Student: The nanobody covers a surface of the Pedobacter response regulator made of helices and a loop, where hydrophobic side chains lie among acidic ones.

The target is: MKKNIYVVEDNDDIRELVHYLLESEGYEVEAFANVSDFEQKFELIKPDALVLDIMLPDGNGMDLCNKIKANASTENMPILLMSANTNALYINKKSTANDFISKPFDIDEFVQKVAKILA

The starting binder is: QVQLVESGGGLVQTGGSLRLSCAASGRTSSIWTMGWFRQAPGKEREFVSSIFVSAGATFYANSVKGRFTISRDNAKNTVYLQMNSLKAEDTAVYYCAATEPPPRSLSDPADFAYWGQGTQVTVSS

Predicted complex (target, then binder):
Amino acid sequence: MKKNIYVVEDNDDIRELVHYLLESEGYEVEAFANVSDFEQKFELIKPDALVLDIMLPDGNGMDLCNKIKANASTENMPILLMSANTNALYINKKSTANDFISKPFDIDEFVQKVAKILA
Amino acid sequence: QVQLVESGGGLVQTGGSLRLSCAASGRTSSIWTMGWFRQAPGKEREFVSSIFVSAGATFYANSVKGRFTISRDNAKNTVYLQMNSLKAEDTAVYYCAATEPPPRSLSDPADFAYWGQGTQVTVSS
Repeated sequence: MKKNIYVVEDNDDIRELVHYLLESEGYEVEAFANVSDFEQKFELIKPDALVLDIMLPDGNGMDLCNKIKANASTENMPILLMSANTNALYINKKSTANDFISKPFDIDEFVQKVAKILA
Repeated sequence: QVQLVESGGGLVQTGGSLRLSCAASGRTSSIWTMGWFRQAPGKEREFVSSIFVSAGATFYANSVKGRFTISRDNAKNTVYLQMNSLKAEDTAVYYCAATEPPPRSLSDPADFAYWGQGTQVTVSS
């Protein structure tokens, strides 16, 4: 069975690109533009990994990541955070995420990081 | 209809640098990626680098990674290729190319819908 990845990213262009890249790697992908829509689906069906943007219109992806990791039923959920370049070092030090990537990103780096957290 | 025009090619010594430009005109809102291929005499056209024009993500062939940098100026519909630490094997005609979404491949020339005429880059010792 294909691995299933949820993506939460409010920028339409980045969300479309991330969706395309992950599908090209053979993953099943569901992409959300906001936290509310993500959480509705996440409560029902858990993916194999999450790709979360930190800056979302209705929440902070780092807080969401920390909440997910704090819950015993989802503490092992692989999570890659996407961040604006200026915040990468702070996020790396303060987050419970499995890995981080700065936007705009190198495509090979993005794909490698997703594969690594799923391994 | 998209037209692509390259500039900036020329003759440079090994270890030197050049900056290529590719200006797009026409229906540029349909472009998803812009990038560069190159063709040396007697060889097949090979992928060099591309950029997703709206998202800004970049992709490089292994042979140029760390030496070449692709960038964009969306206000001018122009993509640049900064080529540093040039080697004799970088000698080729460099072609600008563009895709409409979604391509089947990011590096196969058959998936690129639009092409420029090419600009010669010659690296001499």

Tutor: Structures and binding outcomes here are all computed, not measured. Numbering is sequential along each chain, not by an antibody scheme, and every change is in the binder.

Student: CDR2's Phe52 touches target Leu17 and Ile107, and CDR3's Leu106 touches target Tyr20 and Ile107. Does p.Phe52Tyr/p.Leu106Phe make the binder stick better?

Tutor: No, predicted binding is far worse. No reliable pose emerges, so crowding by the larger side chains is only a guess.

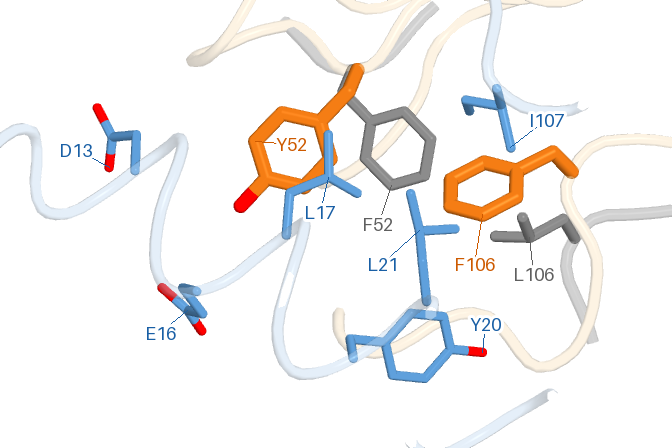
The p.Phe52Tyr/p.Leu106Phe side chains appear in gray (old) and orange (new), with target Leu17, Tyr20 and Ile107 in blue. Only one of the repeated predictions is pictured each time, with dashes for its possible hydrogen bonds; a bond that most other predictions lack is treated as absent in the text.

Student: CDR1's Trp32 rests on target Leu17 and Tyr20, and CDR2's Ala55 on target Ile14 and Leu17. Is p.Trp32Tyr/p.Ala55Arg likely to hurt?

Tutor: Yes, it is predicted to hurt badly. The binder's placement is uncertain; a smaller ring or a bulky charge beside hydrophobic residues might be responsible.

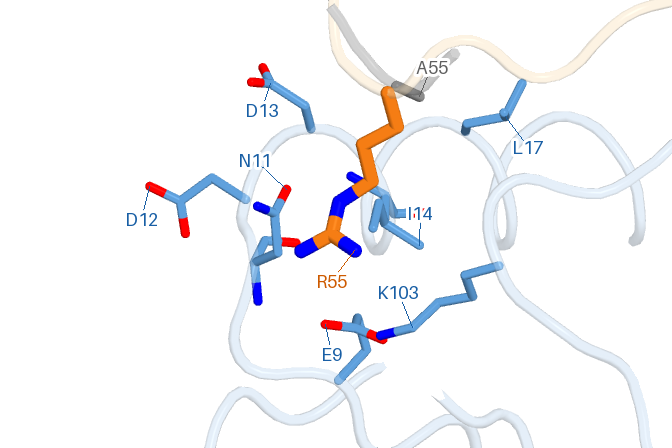
Laid onto the earlier pose, p.Ala55Arg appears near target Asp13, Ile14 and Leu17.

Student: In CDR2, Thr58 makes backbone-to-backbone hydrogen bonds with target Phe105 and Ile107, while Phe59 touches target Asp108. Would p.Thr58Val/p.Phe59Thr make the binder better?

Tutor: Probably, yes; it is predicted better and becomes the incumbent. Val58 keeps those bonds and adds target Asp106. Thr59 touches target Ile107 and hydrogen-bonds to Asp108, and binder Ala55 reaches target Asp13. A hydroxyl plausibly suits a carboxylate better than a phenyl ring does, though neither change is isolated.

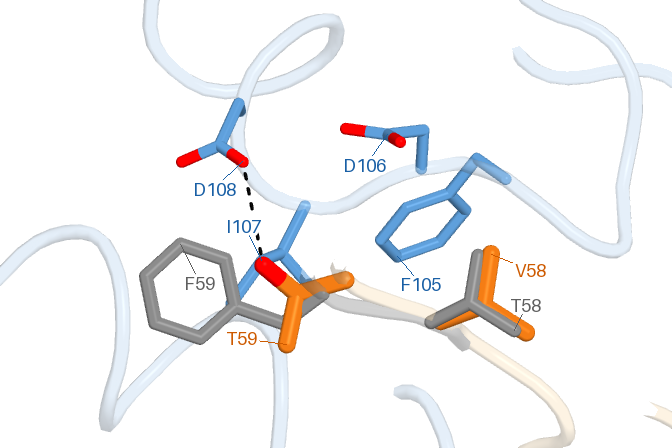
Target Phe105 through Asp108 lie beside p.Thr58Val/p.Phe59Thr.

Student: CDR2's Gly56 grazes target Pro104, and the backbone of CDR3's Pro103 hydrogen-bonds to target Tyr20. How does p.Gly56Met/p.Pro103Ser compare with the incumbent?

Tutor: It is predicted to underperform greatly. Met56 gains target Lys103, Pro104 and a backbone bond with Phe105, but Ser103 holds no lasting contact, and binder Trp32 and Pro102 leave target Tyr20. Losing proline's rigidity may loosen CDR3.

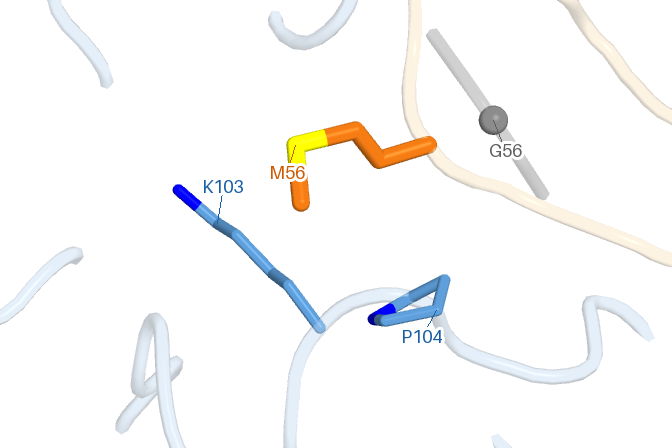
Here p.Gly56Met appears with target Lys103 and Pro104.

Student: Ala55 touches target Asp13, Ile14 and Leu17, and CDR3's Pro102 touches target Tyr20. Is p.Ala55Val/p.Pro102Arg bad news?

Tutor: No, predicted binding rises, and both changes carry forward. Val55 keeps target Asp13 and Ile14; Arg102 keeps target Tyr20 and forms a salt bridge with Glu23. Binder Trp32 adds target Glu16, and binder Pro103 settles against target Tyr20. Arginine plausibly suits this acidic helix, although valine may contribute too.

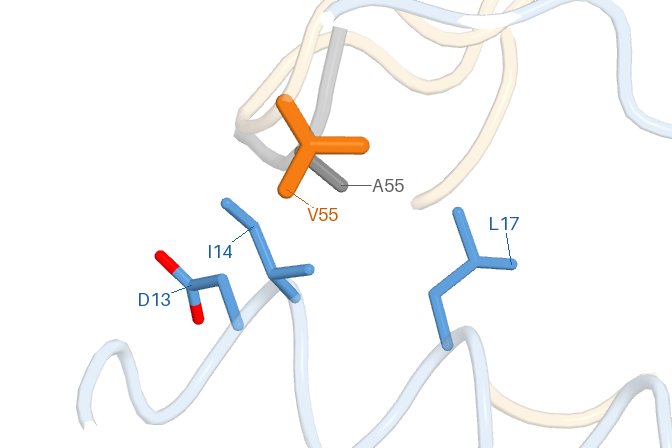
Target Asp13, Ile14 and Leu17 are drawn around p.Ala55Val.

Student: With Val55 on target Asp13 and Ile14, and Arg102 on target Tyr20 and Glu23, does p.Val55Thr/p.Arg102Leu improve binding?

Tutor: No, modelled binding is much worse. Thr55 keeps its partners and adds target Leu17, while Leu102 retains only target Tyr20. The lost salt bridge may matter, as may a hydroxyl among hydrophobic neighbours.

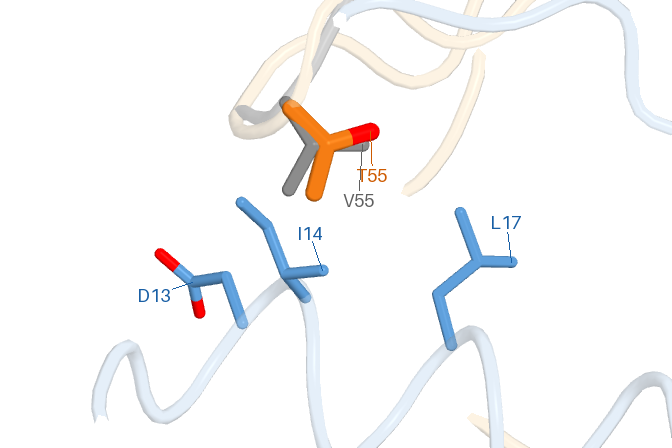
This view shows p.Val55Thr with target Asp13, Ile14 and Leu17.

Student: Phe52 sits on target Leu17 and Ile107, and CDR2's Ala57 on target Phe105. Is p.Phe52Met/p.Ala57Ile likely to harm the interaction?

Tutor: Yes, severely, by prediction. Met52 trades target Ile107 for Asp13, Ile57 adds target Ile14 and Leu17, and binder Trp32 loses target Glu16 and Tyr20. Repacking CDR2 seems to unsettle CDR1.

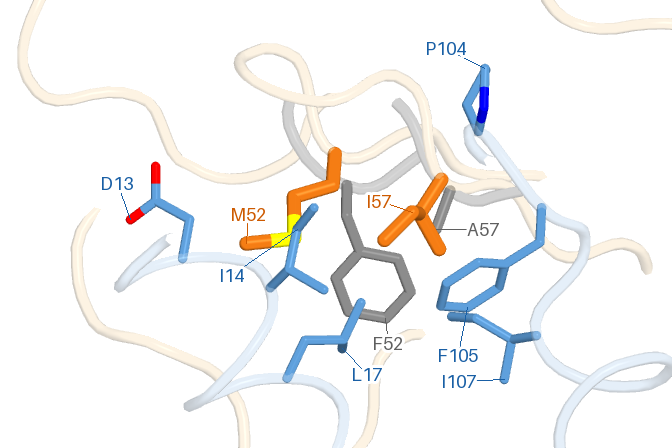
Target Asp13, Ile14, Leu17, Phe105 and Ile107 accompany p.Phe52Met/p.Ala57Ile.

Student: Phe52 has those same partners, and CDR3's Arg104 only brushes target Tyr20. Would p.Phe52Tyr/p.Arg104Leu be better?

Tutor: Probably not; it looks far worse. Both new residues touch target Leu17, but Tyr52 misses target Ile107, and binder Trp32 loses target Leu17 and Tyr20. The newcomers may displace the tryptophan.

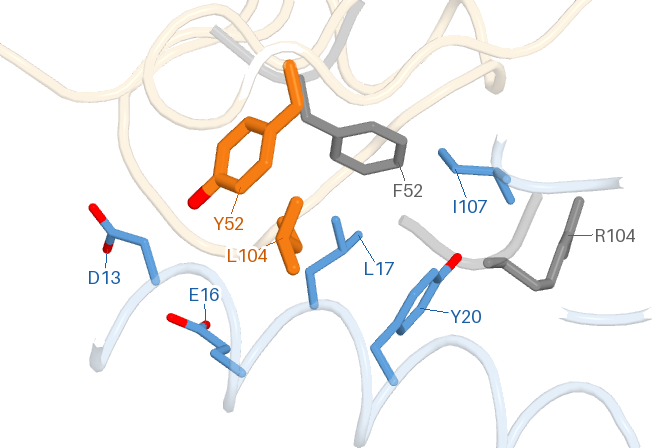
Here p.Phe52Tyr/p.Arg104Leu faces target Leu17, Tyr20 and Ile107.

Student: Pro103 leans on and hydrogen-bonds to target Tyr20, while Phe52 spans target Leu17 and Ile107. How does p.Phe52Tyr/p.Pro103Tyr compare?

Tutor: It probably falls far below the incumbent. Tyr52 keeps both partners, and Tyr103 touches target Tyr20 and hydrogen-bonds to Glu16. However, target Tyr20 loses the backbone bond and its contact with binder Trp32, which may outweigh the gains.

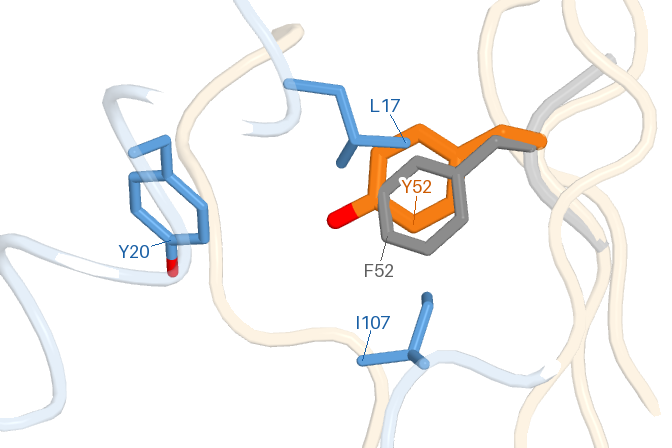
Target Leu17, Tyr20 and Ile107 appear beside p.Phe52Tyr.

Student: Is p.Phe52Gly/p.Arg102Asn bad news? It replaces the ring on target Leu17 and Ile107 and the arginine on target Tyr20 and Glu23.

Tutor: Yes, predicted binding suffers. The binder docks differently, with Gly52 skimming target Glu43 and Asn102 hydrogen-bonding to the backbone of target Leu44. Removing two anchors presumably makes the original site less attractive.

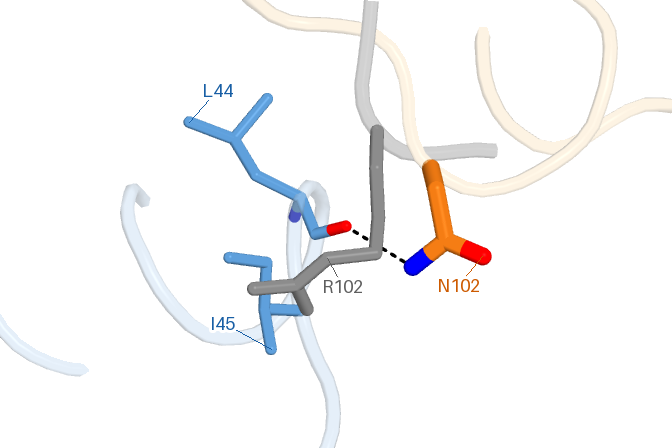
With the old binder laid onto the new pose, p.Arg102Asn appears by target Leu44 and Ile45.

Student: CDR2's Ser54 touches target Asp13, and Val58 touches target Asp106 between its backbone bonds. Does p.Ser54Thr/p.Val58Tyr make the binder stick better?

Tutor: Yes, computed binding improves, so this round gives a new incumbent. Thr54 hardly reaches target Asp13. Tyr58 keeps the earlier contacts and also lies against target Phe105, while binder Val55 gains target Leu17. The ring plausibly covers more of the target loop, but credit belongs to the pair.

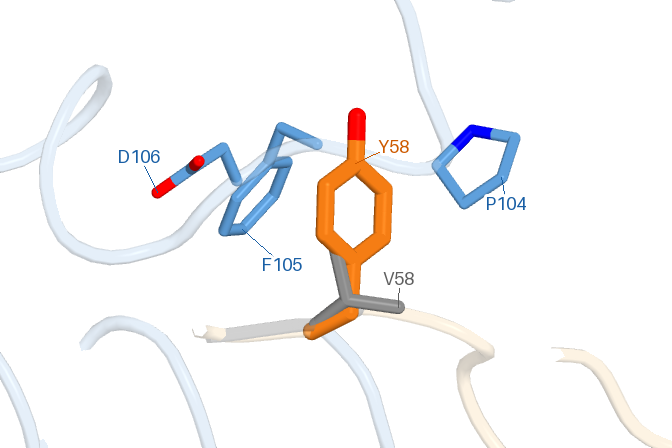
This view shows p.Val58Tyr with target Pro104, Phe105 and Asp106.

Student: Phe52 still meets target Leu17 and Ile107, and Gly56 skims target Pro104. Is p.Phe52Trp/p.Gly56Phe likely to hurt?

Tutor: Yes, a large loss is predicted. Trp52 keeps both partners, and binder Phe56 and Tyr58 press on target Pro104, so the contacts don't explain it.

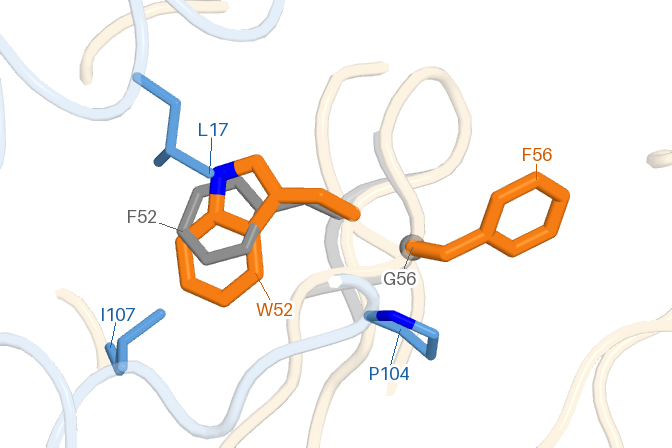
Target Leu17, Pro104 and Ile107 are drawn with p.Phe52Trp/p.Gly56Phe.

Student: Trp32 covers target Glu16, Leu17 and Tyr20, and Phe52 sits as before. Would p.Trp32Asn/p.Phe52Tyr make the binder better?

Tutor: Probably not; it looks much worse. Tyr52 keeps target Leu17 and Ile107, but Asn32 finds no stable partner, and binder Arg102 loses its salt bridge. Asparagine is probably too small and polar to cover the helix.

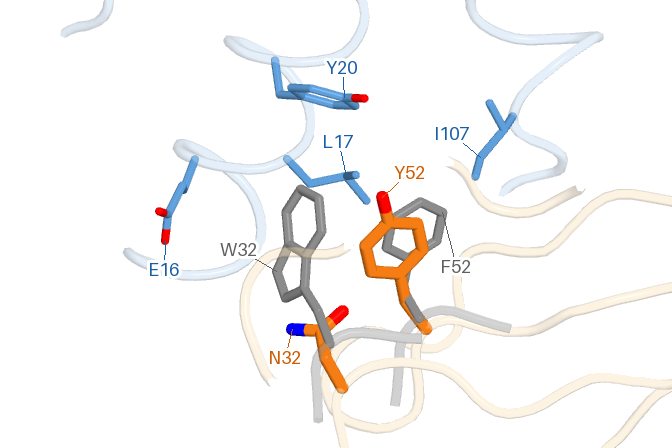
Here p.Trp32Asn/p.Phe52Tyr appears with target Glu16, Leu17, Tyr20 and Ile107.

Student: Trp32 has those same contacts, and Arg102 holds target Tyr20 and Glu23. How does p.Trp32Tyr/p.Arg102Met compare with the incumbent?

Tutor: It probably underperforms by a wide margin. Tyr32 only grazes target Glu16 and Leu17; Met102 touches target Glu16 and Tyr20 but cannot form a salt bridge. Reduced ring area and lost charge could both matter.

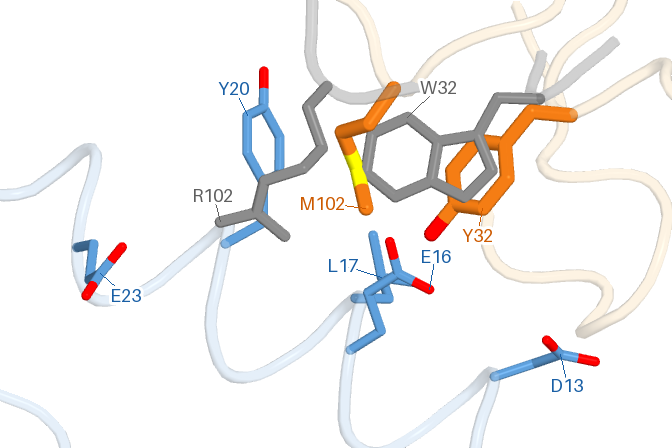
Target Glu16, Leu17, Tyr20 and Glu23 accompany p.Trp32Tyr/p.Arg102Met.

Student: With Phe52 on target Leu17 and Ile107, and Ala57 on target Phe105, is p.Phe52Leu/p.Ala57Gly bad news?

Tutor: Yes, predicted binding drops sharply. Leu52 reaches only target Leu17, Gly57 scarcely meets the target loop, and binder Arg102 loses target Tyr20 and Glu23. The smaller residues probably underfill the hydrophobic patch.

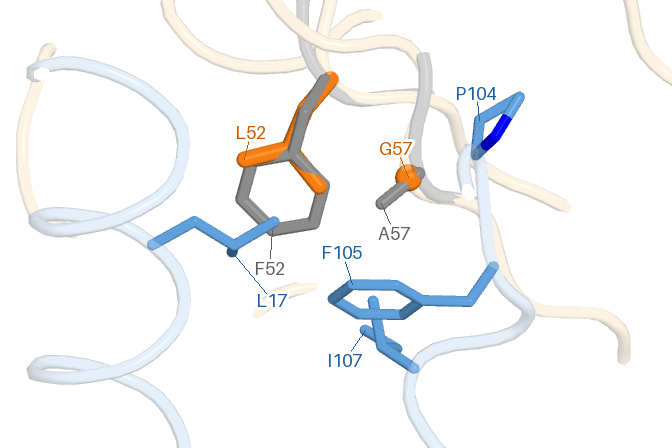
This view shows p.Phe52Leu/p.Ala57Gly with target Leu17, Phe105 and Ile107.

Student: Tyr58 lies along target Phe105 through Ile107, and Arg102 pairs with target Glu23 while touching Tyr20. Does p.Tyr58Ser/p.Arg102Glu improve binding?

Tutor: No, it is predicted far worse, with no dependable pose. Glutamate might be repelled by the acidic helix, and serine offers little packing surface.

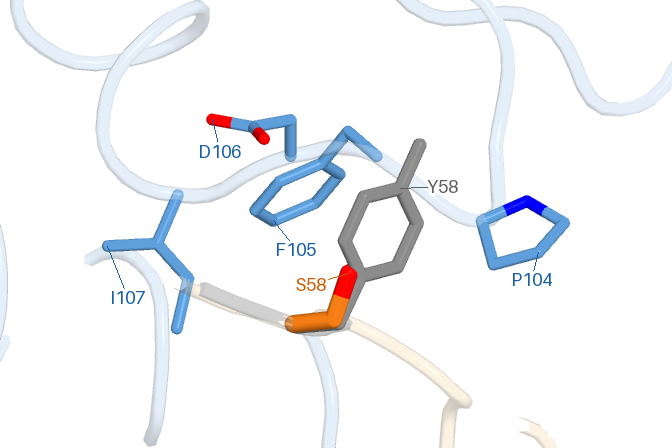
Target Pro104 through Ile107 appear beside p.Tyr58Ser.

Student: Which design is best overall?

Tutor: The incumbent carrying p.Ser54Thr/p.Ala55Val/p.Thr58Tyr/p.Phe59Thr/p.Pro102Arg. It is predicted to bind far better than the start, with a confidently modelled interface.

Its sequence is: QVQLVESGGGLVQTGGSLRLSCAASGRTSSIWTMGWFRQAPGKEREFVSSIFVTVGAYTYANSVKGRFTISRDNAKNTVYLQMNSLKAEDTAVYYCAATEPRPRSLSDPADFAYWGQGTQVTVSS

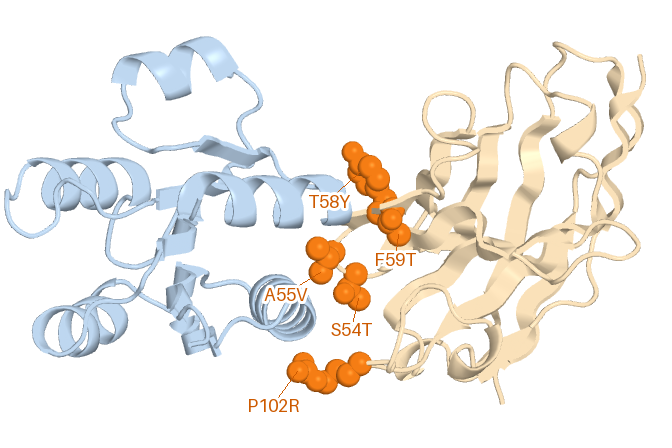
The final complex shows the target in pale blue, the binder in pale orange and side chains differing from the start as orange spheres.

Student: What does this target want from a binder?

Tutor: The changes come in pairs, so single-position preferences are inferences. On the helical face, the predictions favor the broad ring of binder Trp32 over target Glu16, Leu17 and Tyr20, Phe52 across target Leu17 and Ile107, and a compact hydrophobic Val55 by target Ile14.

Along the target loop, they favor small Ala57 and aromatic Tyr58 against target Phe105, intact backbone bonds from position 58, and a hydrogen-bonding Thr59 for target Asp108. In CDR3, they favor positive Arg102 for target Glu23, with binder Pro103 and Leu106 against target Tyr20.

They argue against shrinking binder Trp32, enlarging Gly56, replacing Pro103, or removing Arg102's positive charge. Every round replacing binder Phe52 fares worse, whether the substitute is larger or smaller, and extra contacts alone do not ensure better predicted binding.